User: I'm looking at the thioesterase YigI from Nitrogeniibacter and a nanobody meant to bind it. Here are the two sequences.

Target, YigI: MGFVGAVMTHLAPGECTIELPYREELSQHHGYFHGGVIGMLADNAAGFAGYTLMPDAASVLTVEYKINLLAPAAGERMIAEGSVVRAGRNLVITRAEVFVARGDERIHCATMQQTLMTMHPA

Starting nanobody: QVQLQESGGGLVQPGGSLRLSCAASGDLFSKFDKGWYRQAPGHQRELVAVKTSRGTTKYTESVKGRFTISRDNARKMVYLQMNSLKPEDTAVYYCNAELGLYSSGGLYKYDYWGQGTQVTVSS

Computed backbone of the complex, before any changes:
């Protein structure tokens, strides 16, 4: 996500971590990340994690996801950790866990489960 | 984490040739779009050539027929063969790797860049 300065800090088969430094433009309330930003970062991390296990020529279609906001997203940096739960031929189930970091602390602020469809090339 | 390192730049006379190399590290090299960009002093960085993960190749008009991009996924290498070099090709050349995903919220892209290698074509 080149969006808003996000950085992909980890990418491996079935795994993707994306980090986003806090900026006031990303807030809903001073010091807190906007809920839409949380969802986008989670969607991104889970989506790329799933894509790593698809064929190179495939496209990814997000079928659905559910996100639960667990705690206020107050911190210096947001971290979305995406992983694959199960990869089938067509459907890939992924998860993302989202944290905000403040100094040495990490607060778990969201959890997402996502269903992806592998759009195989024609 | 992808890291890119260019090599092969140098000084060459007009009409000469150079081959730039870019060594990549990290996982999933084959999924990235690979490209070469260049930046001359006082100018914006511009695309020179790209080879997508699906094999599509594109060139900026001023280098078509003279430059060839290629890749070696097994060795994680990207190359730019530059023939019939002209003074206007003088620039710092950057290797780029781009990973993109079209998701529910749109197209998301993450880029990695090398440090650049100088190519100078003396008039």
């Amino acid at each position: 996500m080149g969006f808003v300065g996000a950085v992909m800090t980890h990418l491996a088969p079935g795994e993707c971590t994306i980090e986003l430094p806090y900026r006031e433009e990303l807030s809903q309330h001073h010091g807190y990340f906007h809920g839409g930003v949380i969802g986008m970062l989670a969607d991104n991390a889970a989506g790329f994690a799933g894509y790593t296990l698809m064929p190179d020529a495939a496209s990814v279609l997000t079928v659905e996801y559910k996100i639960n906001l667990l705690a206020p997203a107050a911190g210096e940096r947001m971290i979305a950790e995406g992983s694959v739960v199960r990869a089938g031929r067509n459907l890939v189930i992924t998860r993302a866990e989202v944290f905000v970091a403040r100094g040495d602390e990490r607060i778990h602020c969201a959890t997402m489960q996502q269903t992806l469809m592998t759009m195989h090339p024609a | 984490q992808v890291q890119l390192q260019e090599s092969g730049g140098g000084l060459v006379q007009p009409g000469g040739s150079l081959r730039l190399s870019c060594a990549a590290s990290g996982d999933l090299f084959s999924k990235f779009d690979k490209g070469w960009y260049r930046q001359a002093p006082g100018h914006q960085r511009e695309l020179v050539a790209v080879k997508t993960s699906r094999g599509t190749t594109k060139y900026t008009e001023s280098v078509k027929g003279r430059f060839t991009i290629s890749r070696d996924n097994a060795r994680k290498m990207v190359y730019l063969q530059m023939n019939s070099l002209k003074p206007e090709d003088t620039a710092v050349y950057y290797c780029n790797a781009e990973l993109g995903l079209y998701s529910s919220g749109g197209l998301y892209k993450y880029d990695y860049w090398g440090q650049g290698t100088q190519v100078t074509v003396s008039s």

User: Where does the nanobody sit, and how far can I trust what you tell me about it?

Advisor: Everything here, structures and outcomes alike, is computed; nothing has been measured at the bench. Residues are numbered sequentially along each chain, so nanobody numbers won't match the usual antibody schemes. In the modelled complex, the nanobody covers a largely greasy patch of the target: a helix with Asn44, Phe48 and Tyr51, strands carrying Met8, Leu11 and Val60, and a loop from Met54 to Ala58 that includes the acidic Asp56. CDR3 does most of the work on the helix and strands, while CDR1 and CDR2 reach the loop. The starting nanobody is the first baseline. A candidate replaces it only if it is predicted to bind better.

User: Start with CDR3. Are G100Y and Y108V together something I'd regret ordering, binding-wise?

Advisor: Probably; binding is predicted to get worse, so the baseline stays. Binder Tyr108 lies against target Met1, Asn44 and Phe48, and Val108 keeps only the last two. Tyr100 adds nothing to the slight touch Gly100 had with Phe48 and Tyr51. Nearby, binder Tyr110 loses its hydrogen bond to Asn44, and Ser103 loses its own to Asp43. A likely reason is that valine, being smaller than tyrosine, covers less of the target.

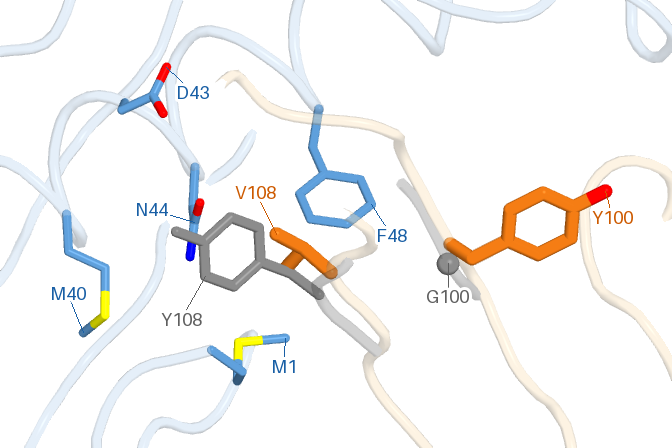
Y108V and G100Y near target residues Met1, Asn44 and Phe48, with the old side chains in gray, the new ones in orange and the target in blue. In every panel, a dashed line is a polar contact in that particular model; the discussion ignores those that don't recur across predictions.

User: How's binding affected by L99D with S103Q?

Advisor: Negatively, by prediction, and the baseline is unchanged. Leu99, in CDR3, nestles among target Met8, Leu11, Phe48 and Tyr51; Asp99 keeps only Phe48. Gln103 does well by itself, holding the hydrogen bond to Asp43, adding one to Thr62 and resting on Val60. New backbone hydrogen bonds to Val60 also form from Tyr102 and Ser104. The plausible culprit is the charge that L99D puts among greasy side chains, though the pair was only tried together.

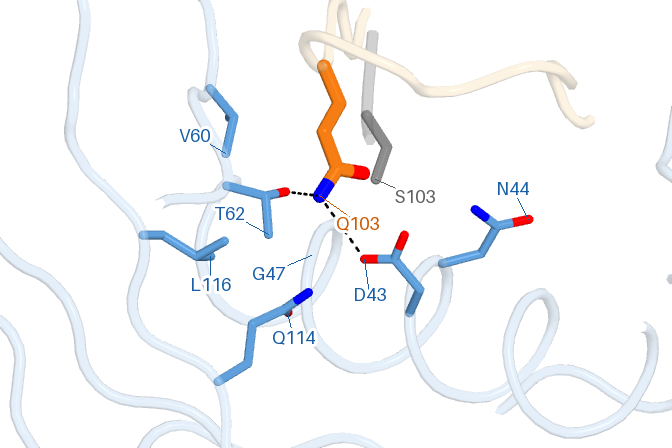
S103Q beside target residues Asp43, Val60 and Thr62.

User: State how the Y108N and K109W substitutions alter the interaction between the binder and the target.

Advisor: The interaction is predicted to be diminished, so this candidate is dropped. Asn108 merely grazes Met1 and Phe48, where Tyr108 was firmly seated and also reached Asn44. Lys109 had a backbone-to-backbone hydrogen bond with target Gly2; Trp109 loses it and makes only glancing contact with Met1 and Gly2. Asparagine is smaller and more polar than tyrosine, which probably suits this spot less well.

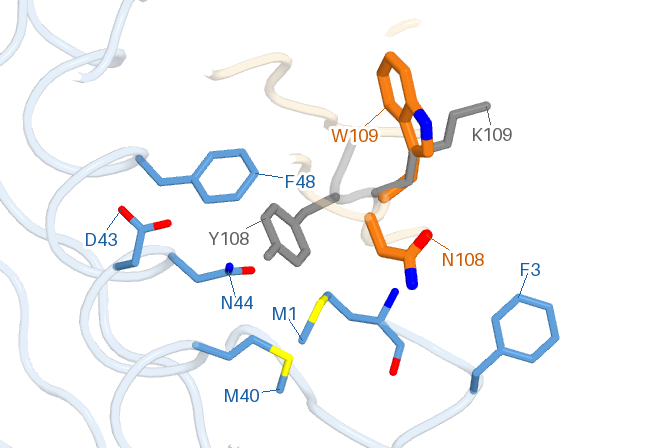
Y108N and K109W near target residues Met1, Asn44 and Phe48.

User: L99I plus S104N: good idea or bad idea for binding?

Advisor: Good idea; predicted affinity rises, and both swaps join the baseline. Ile99 stays on Met8, Phe48 and Tyr51 but gives up Leu11. The bigger change is at 104. Ser104 had a hydrogen bond to Asp43 and a contact with Thr62. Asn104 pairs its backbone with that of Val60, hydrogen-bonds through its side chain to the backbone of Thr62, and lies against Leu61 and Thr62. Those added contacts may outweigh the lost bonds to Asp43, but the two swaps aren't separated.

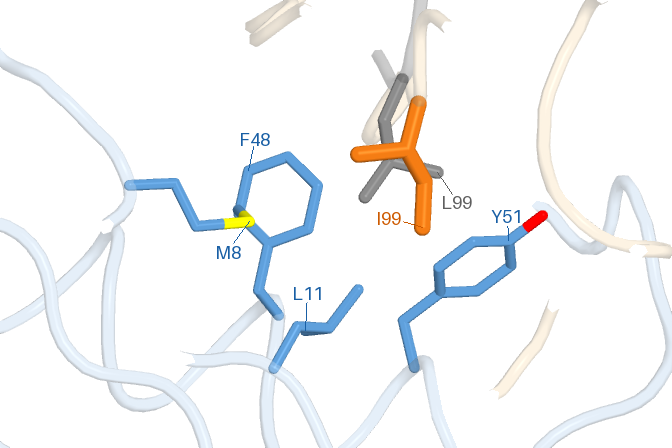
L99I among target residues Met8, Leu11, Phe48 and Tyr51.

User: On that baseline, is the S103T, L107V variant better, worse, or the same for binding the target?

Advisor: Better, according to the prediction, so both swaps are carried forward. The contacts don't explain it. Ser103 was resting on Val60, and Thr103 only brushes Val60 and Thr62. Residue 107 has no steady contact with the target before or after, and Tyr108 even loses its hold on Phe48.

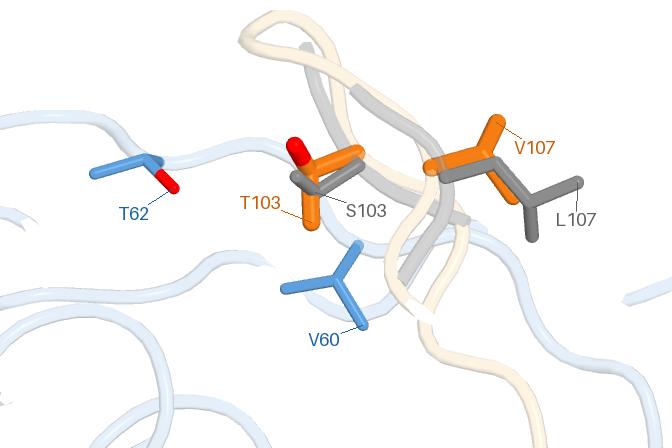
S103T near target residues Val60 and Thr62.

User: Is K31M with Y110L something I'd regret ordering?

Advisor: Yes, most likely; binding is predicted to get far worse, and the baseline stands. Lys31, in CDR1, forms a salt bridge with Asp56, hydrogen-bonds to the backbone of Met54 and lies along Tyr51 and Thr52. Met31 keeps only Tyr51 and Thr52. Tyr110, in CDR3, touches Gly2, Ala6, Val7, Met8, Ile18 and Phe48 and hydrogen-bonds to Asn44, while Leu110 keeps just Met8, Ile18 and Phe48. Neither new side chain can replace the polar bonds, a probable cause, though the two losses can't be weighed separately.

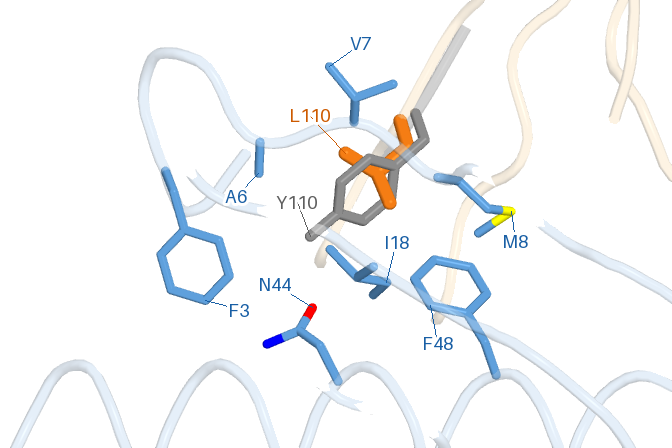
Y110L among target residues Met8, Ile18, Asn44 and Phe48.

User: How's binding affected by L28Y and N104A?

Advisor: Very negatively, by prediction; the baseline doesn't move. Leu28, in CDR1, sits on Leu11, Ala12 and Thr52. Tyr28 exchanges Leu11 for Pro13. Ala104 loses both hydrogen bonds that Asn104 made, to Val60 and Thr62, and just grazes Leu61. Alanine's small, nonpolar side chain can't hydrogen-bond, which probably contributes, but L28Y may matter too.

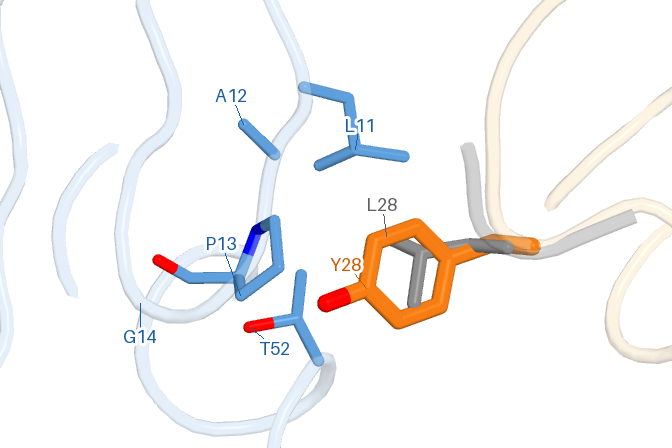
L28Y near target residues Leu11, Ala12, Pro13 and Thr52.

User: State how G100R, N104S and K109S together alter the interaction.

Advisor: They are predicted to leave it about the same, so the baseline is kept. Ser104 only skims Val60 and Leu61, giving up Asn104's hydrogen bonds. Ser109, in exchange, gains a side-chain hydrogen bond to the backbone of Met1 and a backbone pairing with Gly2. Arg100 makes the same faint contact with Phe48 and Tyr51 as Gly100. Perhaps the gains at 109 offset the losses at 104.

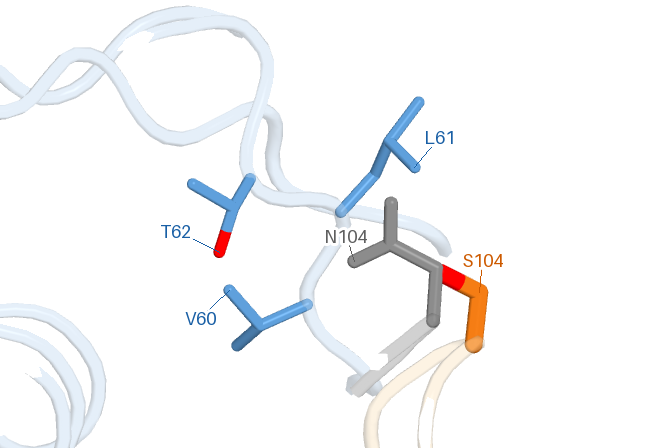
N104S beside target residues Val60, Leu61 and Thr62.

User: K31Y and Y108T: good idea or bad idea for binding?

Advisor: Bad idea; binding is predicted to drop, and neither swap is kept. Tyr31 holds on to Tyr51, Thr52 and Asp56 and hydrogen-bonds to the backbones of Thr52 and Met54. What it lacks is lysine's positive charge, so the salt bridge to Asp56 disappears, a likely part of the cost. Thr108 swaps Tyr108's contacts with Met40 and Asn44 for one with Phe48.

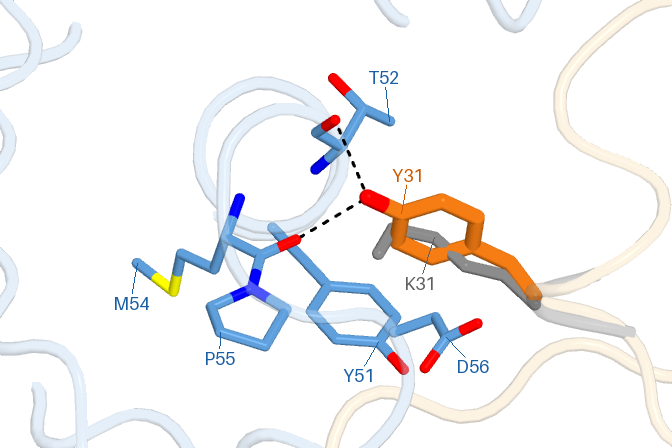
K31Y near target residues Tyr51, Thr52, Met54 and Asp56.

User: Is the Y102I, N104L variant better, worse, or the same as the baseline?

Advisor: Worse, the prediction says, so the baseline holds. Tyr102 contributes a backbone hydrogen bond with Val60, and Ile102 only grazes that residue. Leu104 keeps Leu61 but loses the bonds to Val60 and Thr62. Leucine's side chain can't hydrogen-bond, which may explain part of the drop.

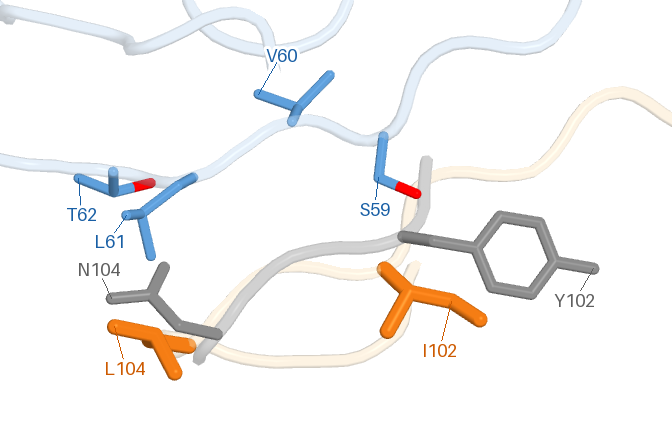
N104L and Y102I along target residues Ser59, Val60, Leu61 and Thr62.

User: Would I regret ordering E98Y with L101T?

Advisor: Very probably; predicted binding gets far worse, and the baseline stays put. Leu101, in CDR3, fills a space between Gly47, Phe48, Tyr51 and Val60. Thr101 has no steady contact at all, and the backbone bonds from Tyr102 and Asn104 to Val60 vanish too. Residue 98 doesn't steadily touch the target in either version. Threonine is smaller and more polar than leucine, a poor match for greasy surroundings, so L101T is the likelier cause.

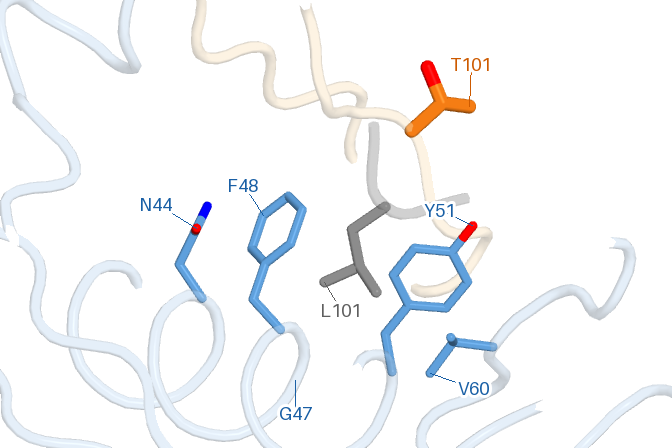
L101T among target residues Gly47, Phe48, Tyr51 and Val60.

User: How's binding affected by K31I and Y110I?

Advisor: Strongly negatively, by prediction, and the candidate is set aside. The model can't settle on a placement for the altered residues, so there are no new contacts to compare. What is at stake is Lys31's salt bridge to Asp56 and Tyr110's broad contact with the strands and helix, plus its bond to Asn44. Isoleucine offers neither a charge nor a hydroxyl, which may be why.

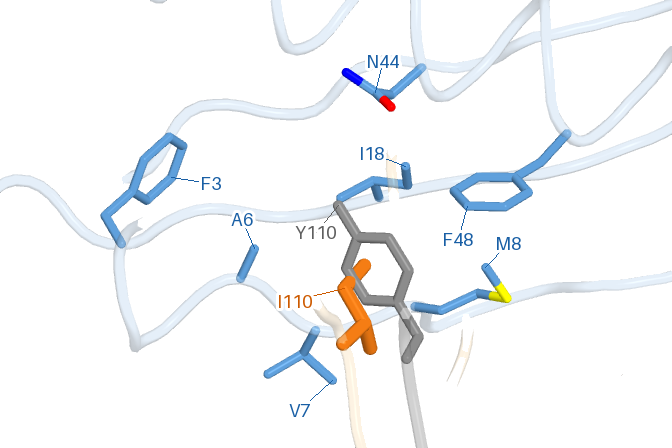
Y110I near target residues Met8, Ile18, Asn44 and Phe48.

User: State how Y110L and D111V alter the interaction, with Lys31 left alone.

Advisor: The interaction is predicted to be greatly diminished, so the baseline remains. Leu110 holds only Met8 and Phe48, losing the hydrogen bond to Asn44 and the contacts with Gly2, Ala6, Val7 and Ile18. Asp111 had merely brushed Met1, and Val111 has no steady contact. With Lys31 intact, the smaller side chain at 110 looks like the main problem, although D111V can't be excluded.

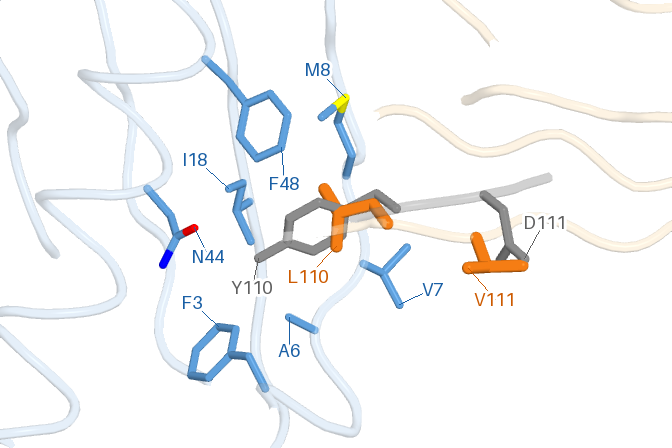
Y110L and D111V near target residues Val7, Met8, Asn44 and Phe48.

User: L101G and Y102P: good idea or bad idea?

Advisor: Bad idea; binding is predicted to drop sharply, and the baseline is untouched. Gly101 barely reaches Phe48, having no side chain to fill Leu101's space. Pro102 leans on Val60 but loses the backbone bond there, as does Asn104. Thr103 picks up a backbone bond to Val60, which evidently doesn't compensate. The empty space at 101 is a reasonable suspect, with Y102P possibly adding to it.

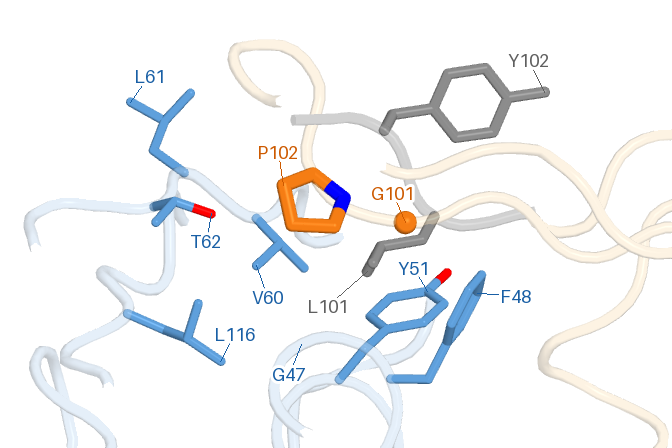
L101G and Y102P around target residues Gly47, Phe48, Tyr51 and Val60.

User: Is the D27Q, G100K, K109S variant better, worse, or the same as the baseline?

Advisor: Better, by prediction, and all three swaps enter the baseline. The contacts explain little of it. In CDR1, Gln27 trades Asp27's contact with Pro13 for one with Ala12. Lys100 and Ser109 make the same light touches as the residues they replace. Elsewhere, Arg54 gains a side-chain hydrogen bond to the backbone of Ala58, and Tyr102 now rests on Ser59. Which swap helps is unclear.

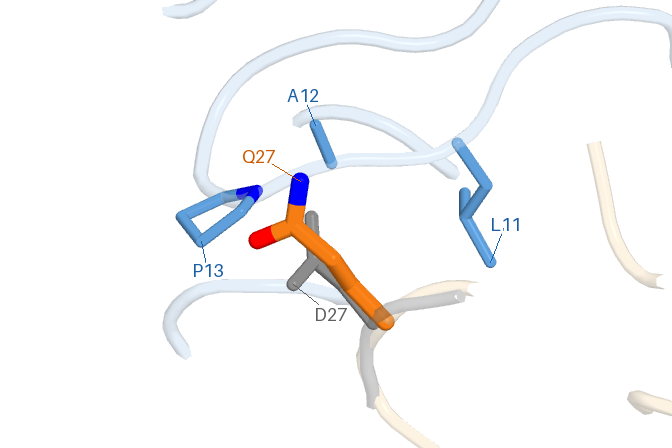
D27Q beside target residues Leu11, Ala12 and Pro13.

User: Would I regret ordering R54F with S109Y?

Advisor: Probably; binding is predicted to get worse, so neither is adopted. Arg54, in CDR2, hydrogen-bonds through its side chain to the backbones of Ala57 and Ala58 and lies on Ala57. Phe54 keeps only the contact with Ala57, since its side chain can't form those bonds, a likely reason for the loss. Tyr109 does gain a contact with Met1.

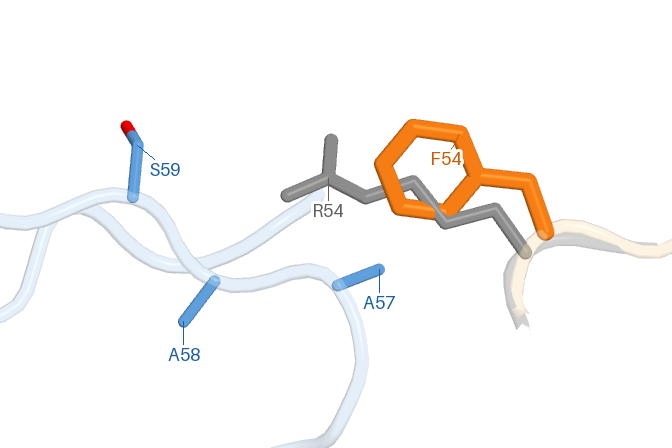
R54F near target residues Ala57, Ala58 and Ser59.

User: And how's binding affected by L101V with D111F?

Advisor: Negatively, the prediction says, and the baseline stays. Val101 keeps Phe48, Tyr51 and Val60 but loses Gly47. Phe111 finds no steady contact, as with Asp111. Valine is a little smaller than leucine, so it probably fills the space less completely.

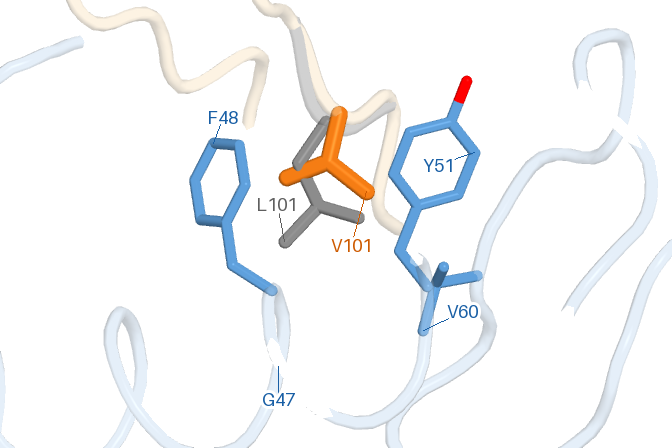
L101V among target residues Gly47, Phe48, Tyr51 and Val60.

User: So which design comes out on top?

Advisor: The baseline carrying D27Q, L99I, G100K, S103T, S104N, L107V and K109S. It is predicted to bind far better than the starting nanobody, with a confidently modelled interface.

Best design: QVQLQESGGGLVQPGGSLRLSCAASGQLFSKFDKGWYRQAPGHQRELVAVKTSRGTTKYTESVKGRFTISRDNARKMVYLQMNSLKPEDTAVYYCNAEIKLYTNGGVYSYDYWGQGTQVTVSS

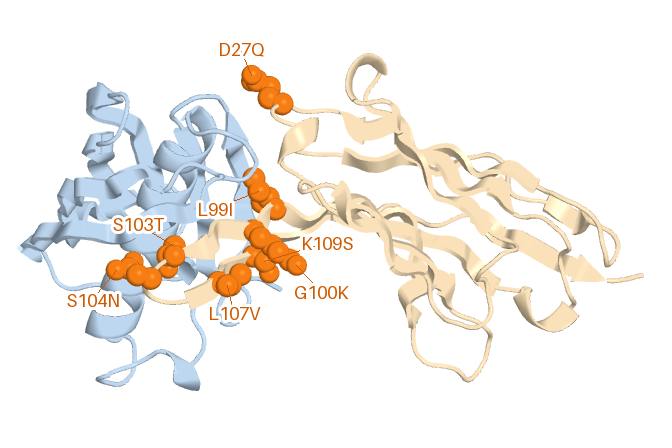
The whole complex, with the target in pale blue, the binder in pale orange and the side chains that differ from the start as orange spheres.

User: What does this target want from a binder?

Advisor: The predictions favor a greasy CDR3 core with a few well-placed polar groups around it. At 110, keep tyrosine, which combines wide contact with a bond to Asn44; leucine and isoleucine both appear only in candidates that fall far behind. At 101, keep leucine: valine comes with a loss, threonine and glycine with larger ones. Position 99 also suits a greasy side chain, and aspartate there is best avoided. Tyrosine is favored at 108, where valine, asparagine and threonine all arrive in weaker candidates.

Around that core, lysine at 31 pairs with Asp56, and arginine at 54 holds the backbone of the neighbouring loop. Replacements lacking those charges do worse, though always alongside another swap. Leucine at 28 looks worth keeping, on thinner evidence. Asparagine at 104 binds the edge of the strand at Val60 and Thr62; alanine and leucine appear in losing pairs, but serine, in a triple swap, roughly breaks even, so asparagine is preferred rather than proven essential.

Positions 27, 100, 103, 107 and 109 accept the changes in the best design, for reasons the contacts leave mostly open. The main things to avoid are shrinking the side chains at 101 and 110, putting a charge at 99, and giving up the polar bonds at 31 and 54.